The target is the ribosomal protein S18 acetylase RimI-like enzyme from Enterobacterales.

Target sequence: MFYMAEIKDVDTIAEIVRETITSVYPKYYPDGVVEFFLNYHSADSIRDAVDAGGVYILTVQGKAVATGSIKDNEICRLFVLPLFQGKGLGSYMMDKLETLVFGYSKEIRLDASLPACGMYLKRGYKPVSFESVLTTYDHRLCYLILKKQKITGPATNETGSEIYCGTRPKTKSRQF

Starting minibinder: MSKRRRRKPGEEISDEDFQELIELQQEYNRATGDDSAKLAKIKRLLREIFPDDMAGLPDDELEE

Structure prediction before any mutation:
Amino acid sequence: MFYMAEIKDVDTIAEIVRETITSVYPKYYPDGVVEFFLNYHSADSIRDAVDAGGVYILTVQGKAVATGSIKDNEICRLFVLPLFQGKGLGSYMMDKLETLVFGYSKEIRLDASLPACGMYLKRGYKPVSFESVLTTYDHRLCYLILKKQKITGPATNETGSEIYCGTRPKTKSRQF
Amino acid sequence: MSKRRRRKPGEEISDEDFQELIELQQEYNRATGDDSAKLAKIKRLLREIFPDDMAGLPDDELEE
Repeated sequence: MFYMAEIKDVDTIAEIVRETITSVYPKYYPDGVVEFFLNYHSADSIRDAVDAGGVYILTVQGKAVATGSIKDNEICRLFVLPLFQGKGLGSYMMDKLETLVFGYSKEIRLDASLPACGMYLKRGYKPVSFESVLTTYDHRLCYLILKKQKITGPATNETGSEIYCGTRPKTKSRQF
Repeated sequence: MSKRRRRKPGEEISDEDFQELIELQQEYNRATGDDSAKLAKIKRLLREIFPDDMAGLPDDELEE
């Protein structure tokens, strides 16, 4: 079941996000970047997003297993619990979120984290810039800004392998 | 990259190209200071993989 989150869901979303980051991101990122992501996706940040609307949850057999968010024409904070990855749930989430955004925008934007970048590229997202941010221990977060244009025919649906949010710091400049 | 075929529009990125991009970014993530050689290598790879999308990316003037 795919539905919009409410305040009562904030702790569940935070758990999905934190478990996925701590389990997966160290394979791709040094410690300073992992810490940056954990702070960026704090429970307070998630609550603010839920209050603003546009945060979604996916349940499978009554268990919340994935989350994803929309802000204007941006898709962000897309996470699937590690035990549920590799089952097409991230691709299903993206199908739902893209349909919502394309209902009012001709373009979707996202910041692609390394774990999720392959899935976005296979879905037809195209890179428009390469960005970096200094984090703790002078480690660098590097990411692509990707965009996808609304098309007249259906986009190819692909099974995602592992789904992680492409993110940028909410408390920093919007030049990401 | 001497063996790389230019990717056609709409063609999926190969697993080998994607893995190379990931590895270069991970090396740059751990670099201290301004590692312009690694950054230039990443930008060059991006232009080779996505020639129509990244053609305007400046080599030596990108600061983040």

Every structure and outcome below is computed, and none comes from a lab measurement.

## Candidate 1

Binder F18, in helix 1, rests against target C117, G118 and L121. What does F18→Q do?

Prediction: The swap is expected to boost binding, and this candidate becomes the incumbent. Q18 keeps only G118. The binder resettles, and its Q25 trades target L114 for Y29, P115 and a hydrogen bond to the R140 backbone. Shedding the ring may let helix 1 sit more favorably.

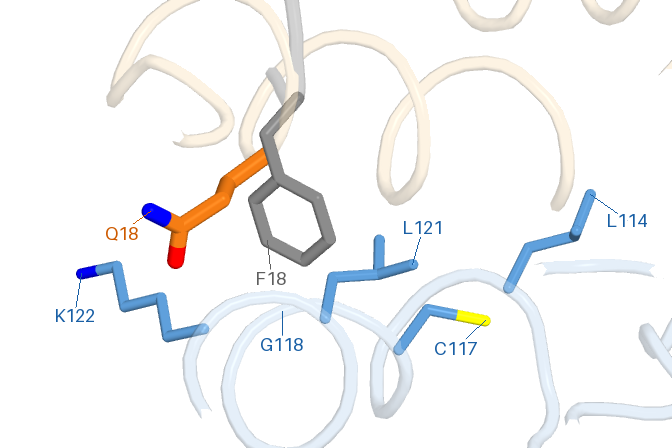
F18→Q beside target C117, G118 and L121, with the old side chain gray, the new one orange and target residues blue. These views use one predicted model apiece and draw its polar contacts as dashes; the text counts only contacts that most of the models share.

## Candidate 2

Binder Q26, also in helix 1, hydrogen-bonds to the backbone of target K27. How does Q26→A compare with the incumbent?

Prediction: Modelled binding is about the same, so the incumbent stays. Alanine makes no lasting contact with the target, which suggests that the hydrogen bond contributes little.

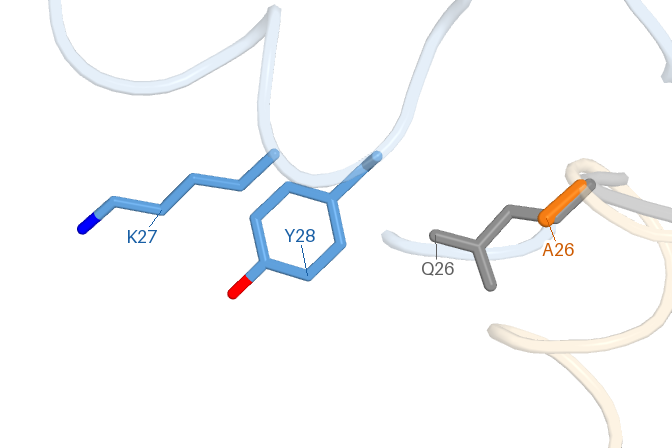
Q26→A near target K27 and Y28.

## Candidate 3

In helix 2, binder I42 lies against target F130. What follows from I42→R?

Prediction: The modelled interaction gets weaker. R42 still reaches F130, but the binder moves, and its Q26 loses the bond to target K27. A long, charged side chain is probably a poorer partner for this aromatic ring than compact, nonpolar isoleucine.

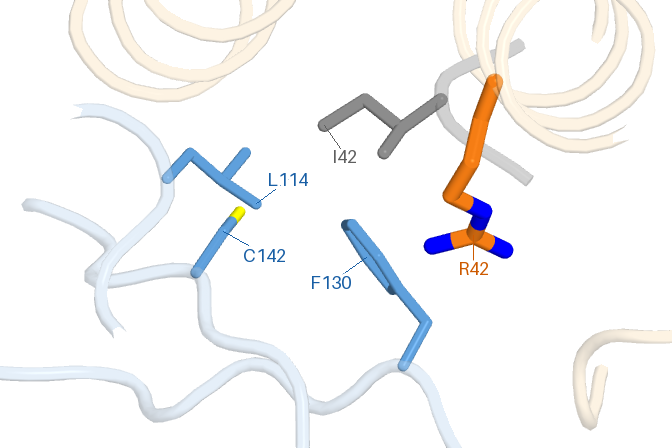
I42→R with target L114, F130 and C142.

## Candidate 4

The incumbent still has Q26, bonded to the target's K27 backbone. How does Q26→H fare?

Prediction: It is expected to bind worse. H26 gives up that bond and leans on target Y28, while binder L46 loses target L144. Since alanine drops the bond at no apparent cost, the likelier trouble is fitting a rigid ring here.

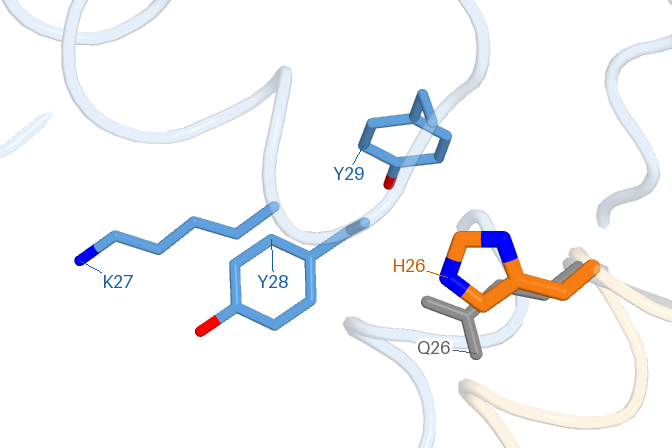
Q26→H alongside target K27, Y28 and Y29.

## Candidate 5

Binder F50, in the loop after helix 2, touches target L121 and P127. What is the effect of adding a hydroxyl with F50→Y?

Prediction: The computed effect is negative. Y50 holds L121 but not P127, and the binder repositions, breaking the hydrogen bonds from its Q25 to the backbone of target R140 and C142. The polar hydroxyl may be hard to accommodate on this greasy patch.

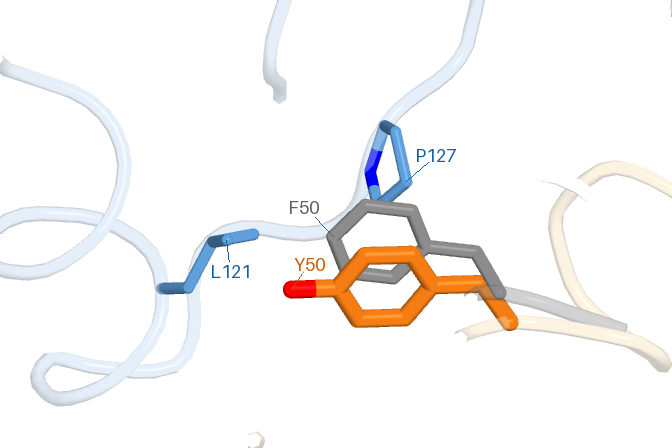
F50→Y near target L121 and P127, with the old binder overlaid on the new pose.

## Candidate 6

From helix 1, binder I22 contacts target Y28 and P115. What happens with I22→V?

Prediction: Computed binding is essentially unchanged, and the incumbent stands. Valine meets the same target residues, so a branched nonpolar side chain one carbon smaller seems to serve equally well.

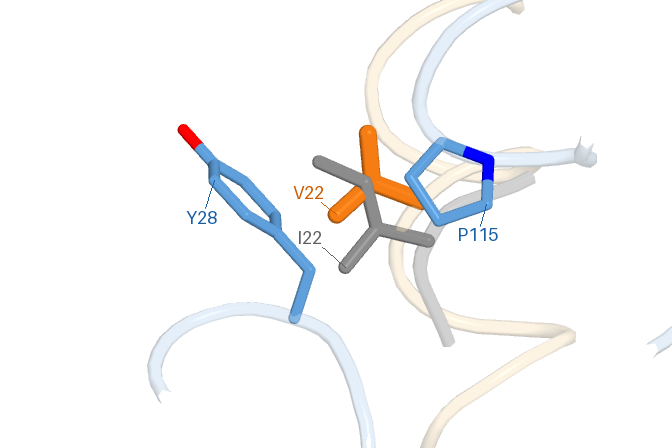
I22→V next to target Y28 and P115.

## Candidate 7

What does Q26→R do in place of the binder glutamine that bonds to the target's K27 backbone?

Prediction: The modelled interaction holds about level, and Q26 stays. Arginine makes the same backbone hydrogen bond. Its flexibility probably lets it adapt as glutamine does, and its charge brings no evident gain.

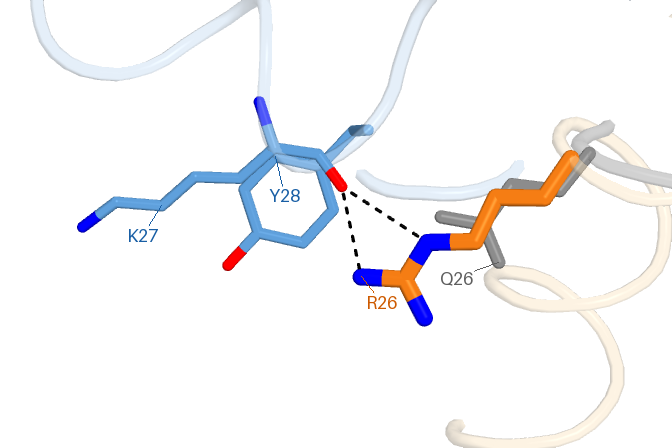
Q26→R with target K27 and Y28.

## Candidate 8

Binder L46, in helix 2, sits against target F130 and L144. How does L46→M turn out?

Prediction: The candidate is expected to bind far worse. Its placement on the target is too uncertain for any new contacts to be trusted. Leucine's branched shape may fit this spot, or support the binder's fold, in a way that flexible methionine cannot, but that is conjecture.

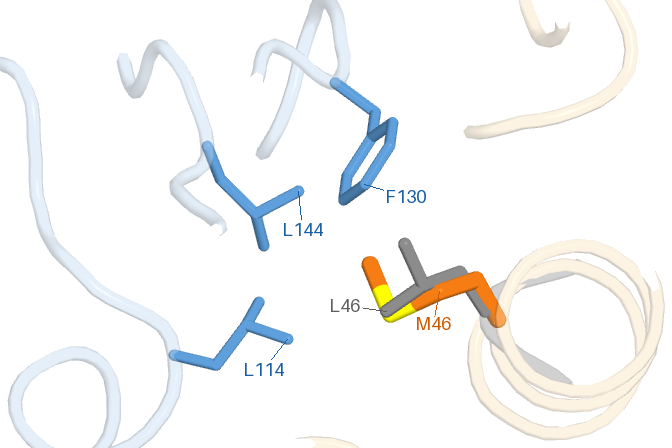
L46→M near target L114, F130 and L144, with the variant overlaid on the earlier design's pose.

## Candidate 9

The binder's own Y28, in helix 1, lies along target R140 and hydrogen-bonds to it. What comes of Y28→W?

Prediction: This swap is predicted to diminish binding. W28 contacts target C142 instead of R140. Binder L39 also loses R140, and binder M54 loses target L144. Tyrosine's pairing of a flat ring with a hydroxyl probably suits the arginine better than the bulkier indole does.

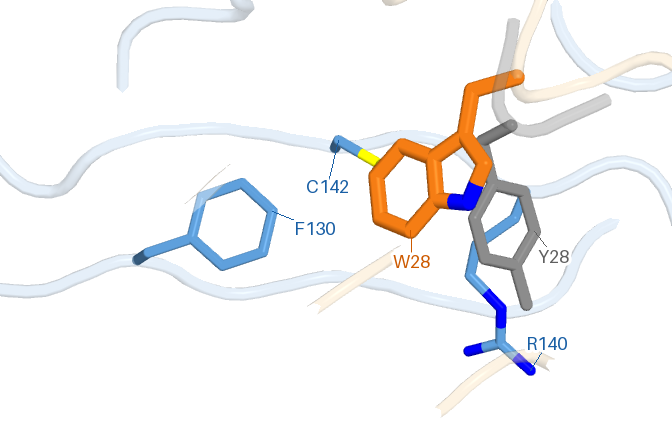
Binder Y28→W among target F130, R140 and C142.

## Candidate 10

Binder Q26 bonds to the backbone of target K27, and binder Y28 engages target R140. What do they yield when swapped together as Q26→W/Y28→Q?

Prediction: Binding gets weaker in the model. W26 spreads over target K27, Y28, Y29 and P30, while Q28 touches R140 without the hydrogen bond. Either swap could be responsible: the result fits both a dislike of rings at binder position 26 and a preference for tyrosine at 28.

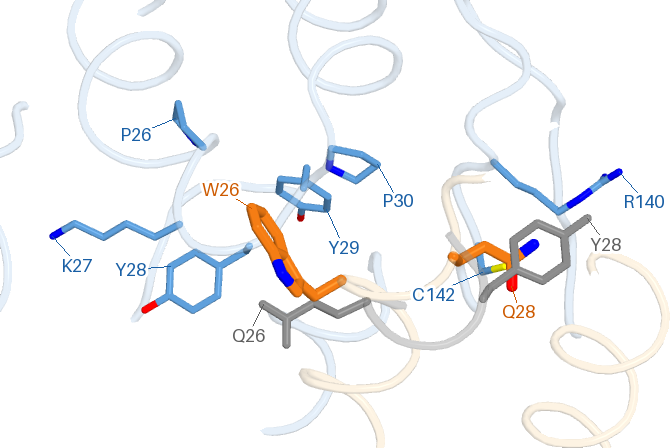
Q26→W/Y28→Q with target K27, Y28, Y29, P30 and R140.

## Candidate 11

Near the end of helix 1, binder N29 touches target P30 and H139 and hydrogen-bonds to the R140 backbone. What does N29→S bring?

Prediction: The modelled interaction gets stronger, making this the new incumbent. S29 loses H139 but keeps P30 and the hydrogen bond, and its own backbone now bonds to that of R140. As the binder adjusts, its Q18 bonds to the backbone of target L114 and G118. The smaller side chain plausibly lets the main chains draw closer.

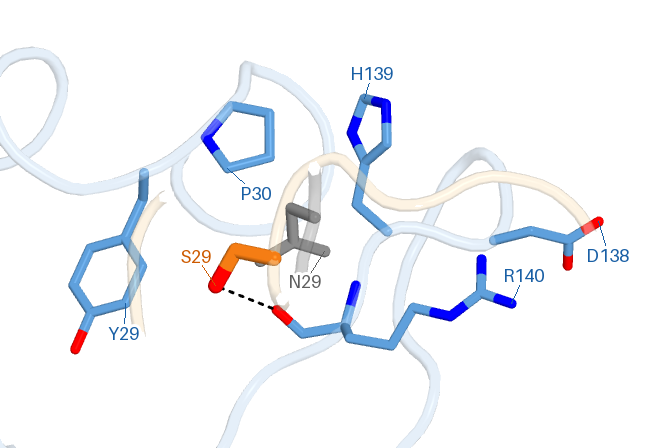
N29→S beside target P30, H139 and R140.

## Candidate 12

Binder M54, in helix 3, rests on target P127. How does M54→L compare?

Prediction: Expected binding stays much the same, and the swap is not kept. Leucine retains P127 and adds target V128. One nonpolar side chain of this size seems about as useful here as another, despite the added contact.

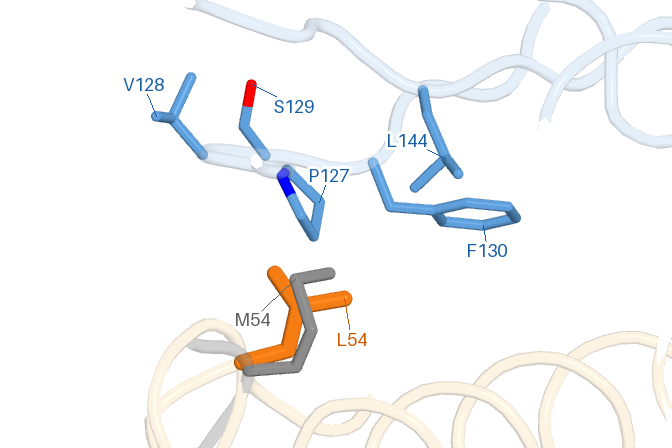
M54→L near target P127 and V128.

## Candidate 13

Binder I42 contacts target F130, while E61, in the binder's tail, only grazes target S129. What is the result of I42→F/E61→D?

Prediction: The computed effect is strongly negative. F42 reaches target L114 and C142 as well as F130, and D61 has no persistent partner. The wider contact does not explain the drop. Crowding by the ring is a reasonable suspicion, though the paired swaps leave the cause open.

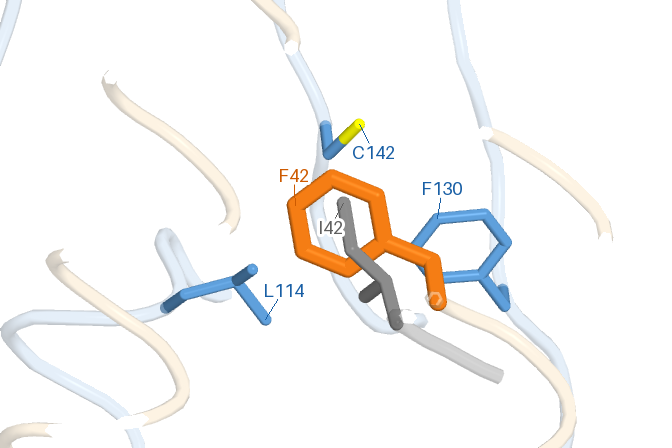
I42→F with target L114, F130 and C142.

## Candidate 14

In helix 2, binder L39 touches target F130, and binder F50 spans target L121 and P127. How does L39→H/F50→H fare?

Prediction: The pair is expected to diminish binding sharply. H39 stays on F130, but H50 keeps only L121. The binder sits differently, with its I13 off target L121 and its Q18 no longer bonded to target L114 and G118. Polar rings probably suit these nonpolar surfaces poorly, although neither swap can be blamed alone.

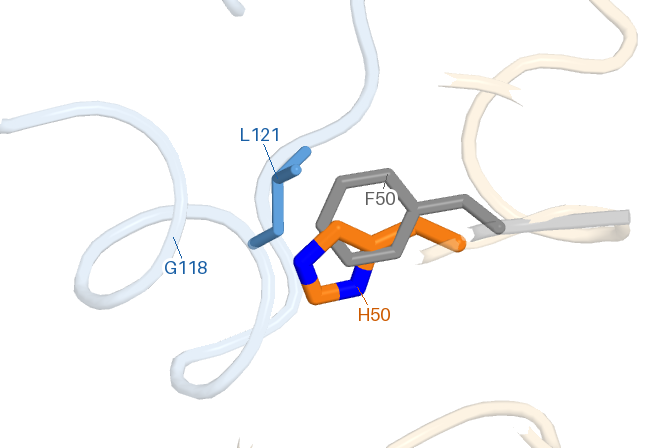
F50→H near target G118 and L121, with the old binder overlaid on the new pose.

## Candidate 15

Binder T32, in the loop between helices 1 and 2, makes only glancing contact with target R140. What does T32→P do?

Prediction: Modelled binding weakens. P32 has no stable target contact, and nearby binder D35 loses both its packing and its salt bridge with R140. Proline restricts the backbone, so it may bend the loop out of the shape that presents D35 to the arginine.

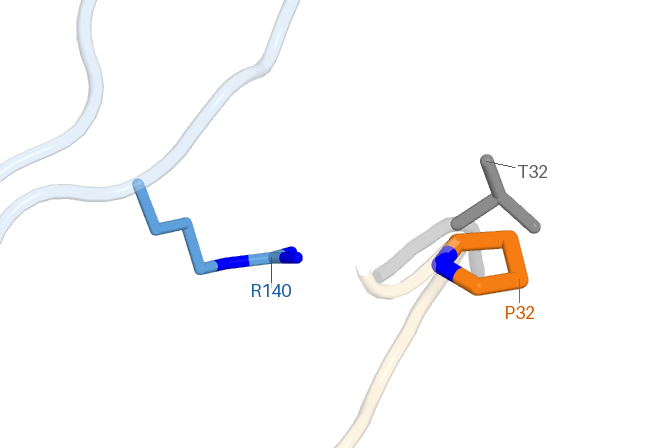
T32→P close to target R140.

## Candidate 16

Binder L39 meets the target at F130. What happens with L39→F?

Prediction: The candidate is expected to bind worse. F39 extends over target F130, E131 and S132, but binder I13 loses target L121, and binder Q18 loses its bonds to target L114 and G118. The same losses accompany the candidate carrying H39, so a ring here may disturb the fit farther away.

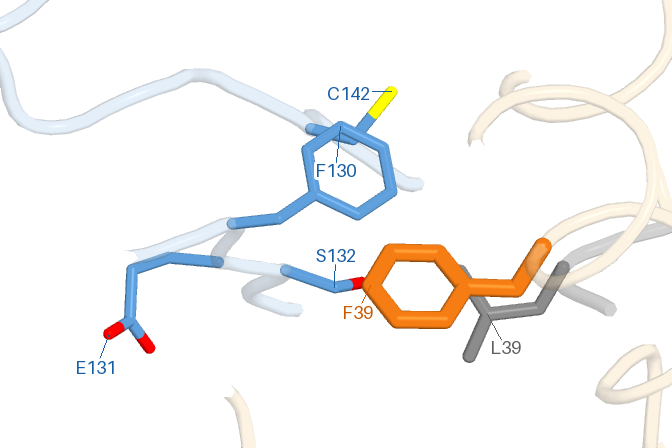
L39→F beside target F130, E131 and S132.

## Candidate 17

What is the effect of I42→L, which exchanges the binder isoleucine on target F130 for its isomer?

Prediction: The swap is predicted to diminish binding. L42 leaves F130 for target L114, the binder moves, and its Q18 again loses the bonds to target L114 and G118. Taken with the arginine and phenylalanine candidates, this suggests that isoleucine's particular shape matters, beyond its being nonpolar.

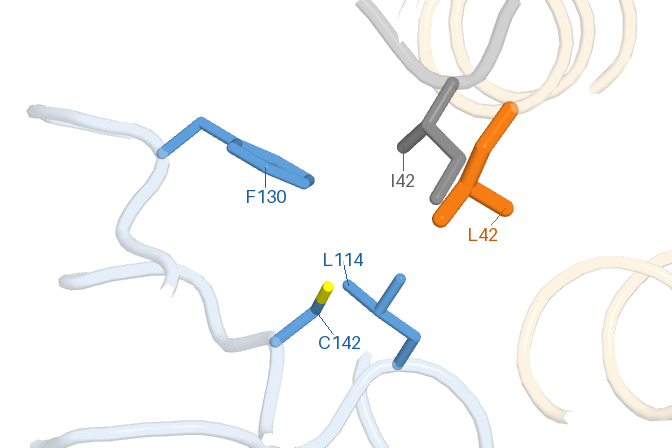
I42→L among target L114, F130 and C142.

## Candidate 18

Binder D53 and M54, neighbors in helix 3, both touch target P127. How does D53→E/M54→F turn out?

Prediction: It is expected to bind better and becomes the incumbent. E53 moves to target L121, and F54 covers P127 and L144. Binder F50 gains target C117, and binder A31 gains target R140. Binder I13 loses target L121, and Q18 its bonds to target L114 and G118, so those contacts appear dispensable. The ring may fill the nonpolar patch more fully than methionine or leucine, but the credit cannot be divided between the swaps.

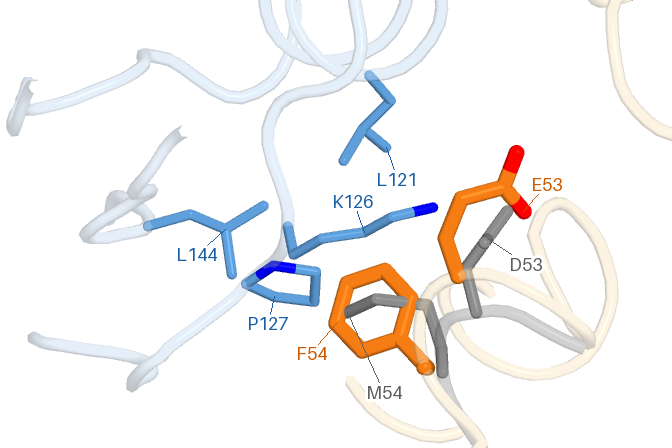
D53→E/M54→F near target L121, P127 and L144, with the old binder overlaid on the new pose.

## What the target wants

The best design carries F18→Q/N29→S/D53→E/M54→F. It is predicted to bind far better than the starting design, with a confidently modelled interface.

Final minibinder: MSKRRRRKPGEEISDEDQQELIELQQEYSRATGDDSAKLAKIKRLLREIFPDEFAGLPDDELEE

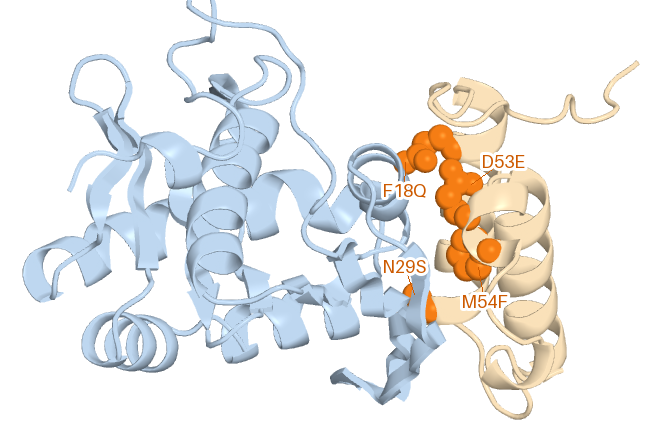
The final complex, with the target pale blue, the binder pale orange and the side chains that differ from the start as orange spheres.

Around target R140, the predictions favor tyrosine at binder position 28, a small hydrogen-bonding serine at 29, and a loop that offers backbone bonds from A31 and G33 and a salt bridge from D35. Proline at 32 is best avoided. Earlier in helix 1, glutamine is preferred to phenylalanine at 18, and binder Q25 fits against target Y29, L114 and P115. Position 22 accepts isoleucine or valine, while 26 tolerates glutamine, alanine or arginine but appears to dislike rings.

On target F130, the predictions favor branched aliphatic side chains: binder L39, I42 and L46. Even conservative swaps at 42 and 46 weaken modelled binding, and candidates with a ring at 39 or 42, or a charge at 42, also fall behind.

Across target C117, G118, L121, P127 and L144, they favor phenylalanine over more polar rings at binder position 50, along with E53 and F54 as a pair. Throughout, a snug fit seems to count for more than touching additional target residues.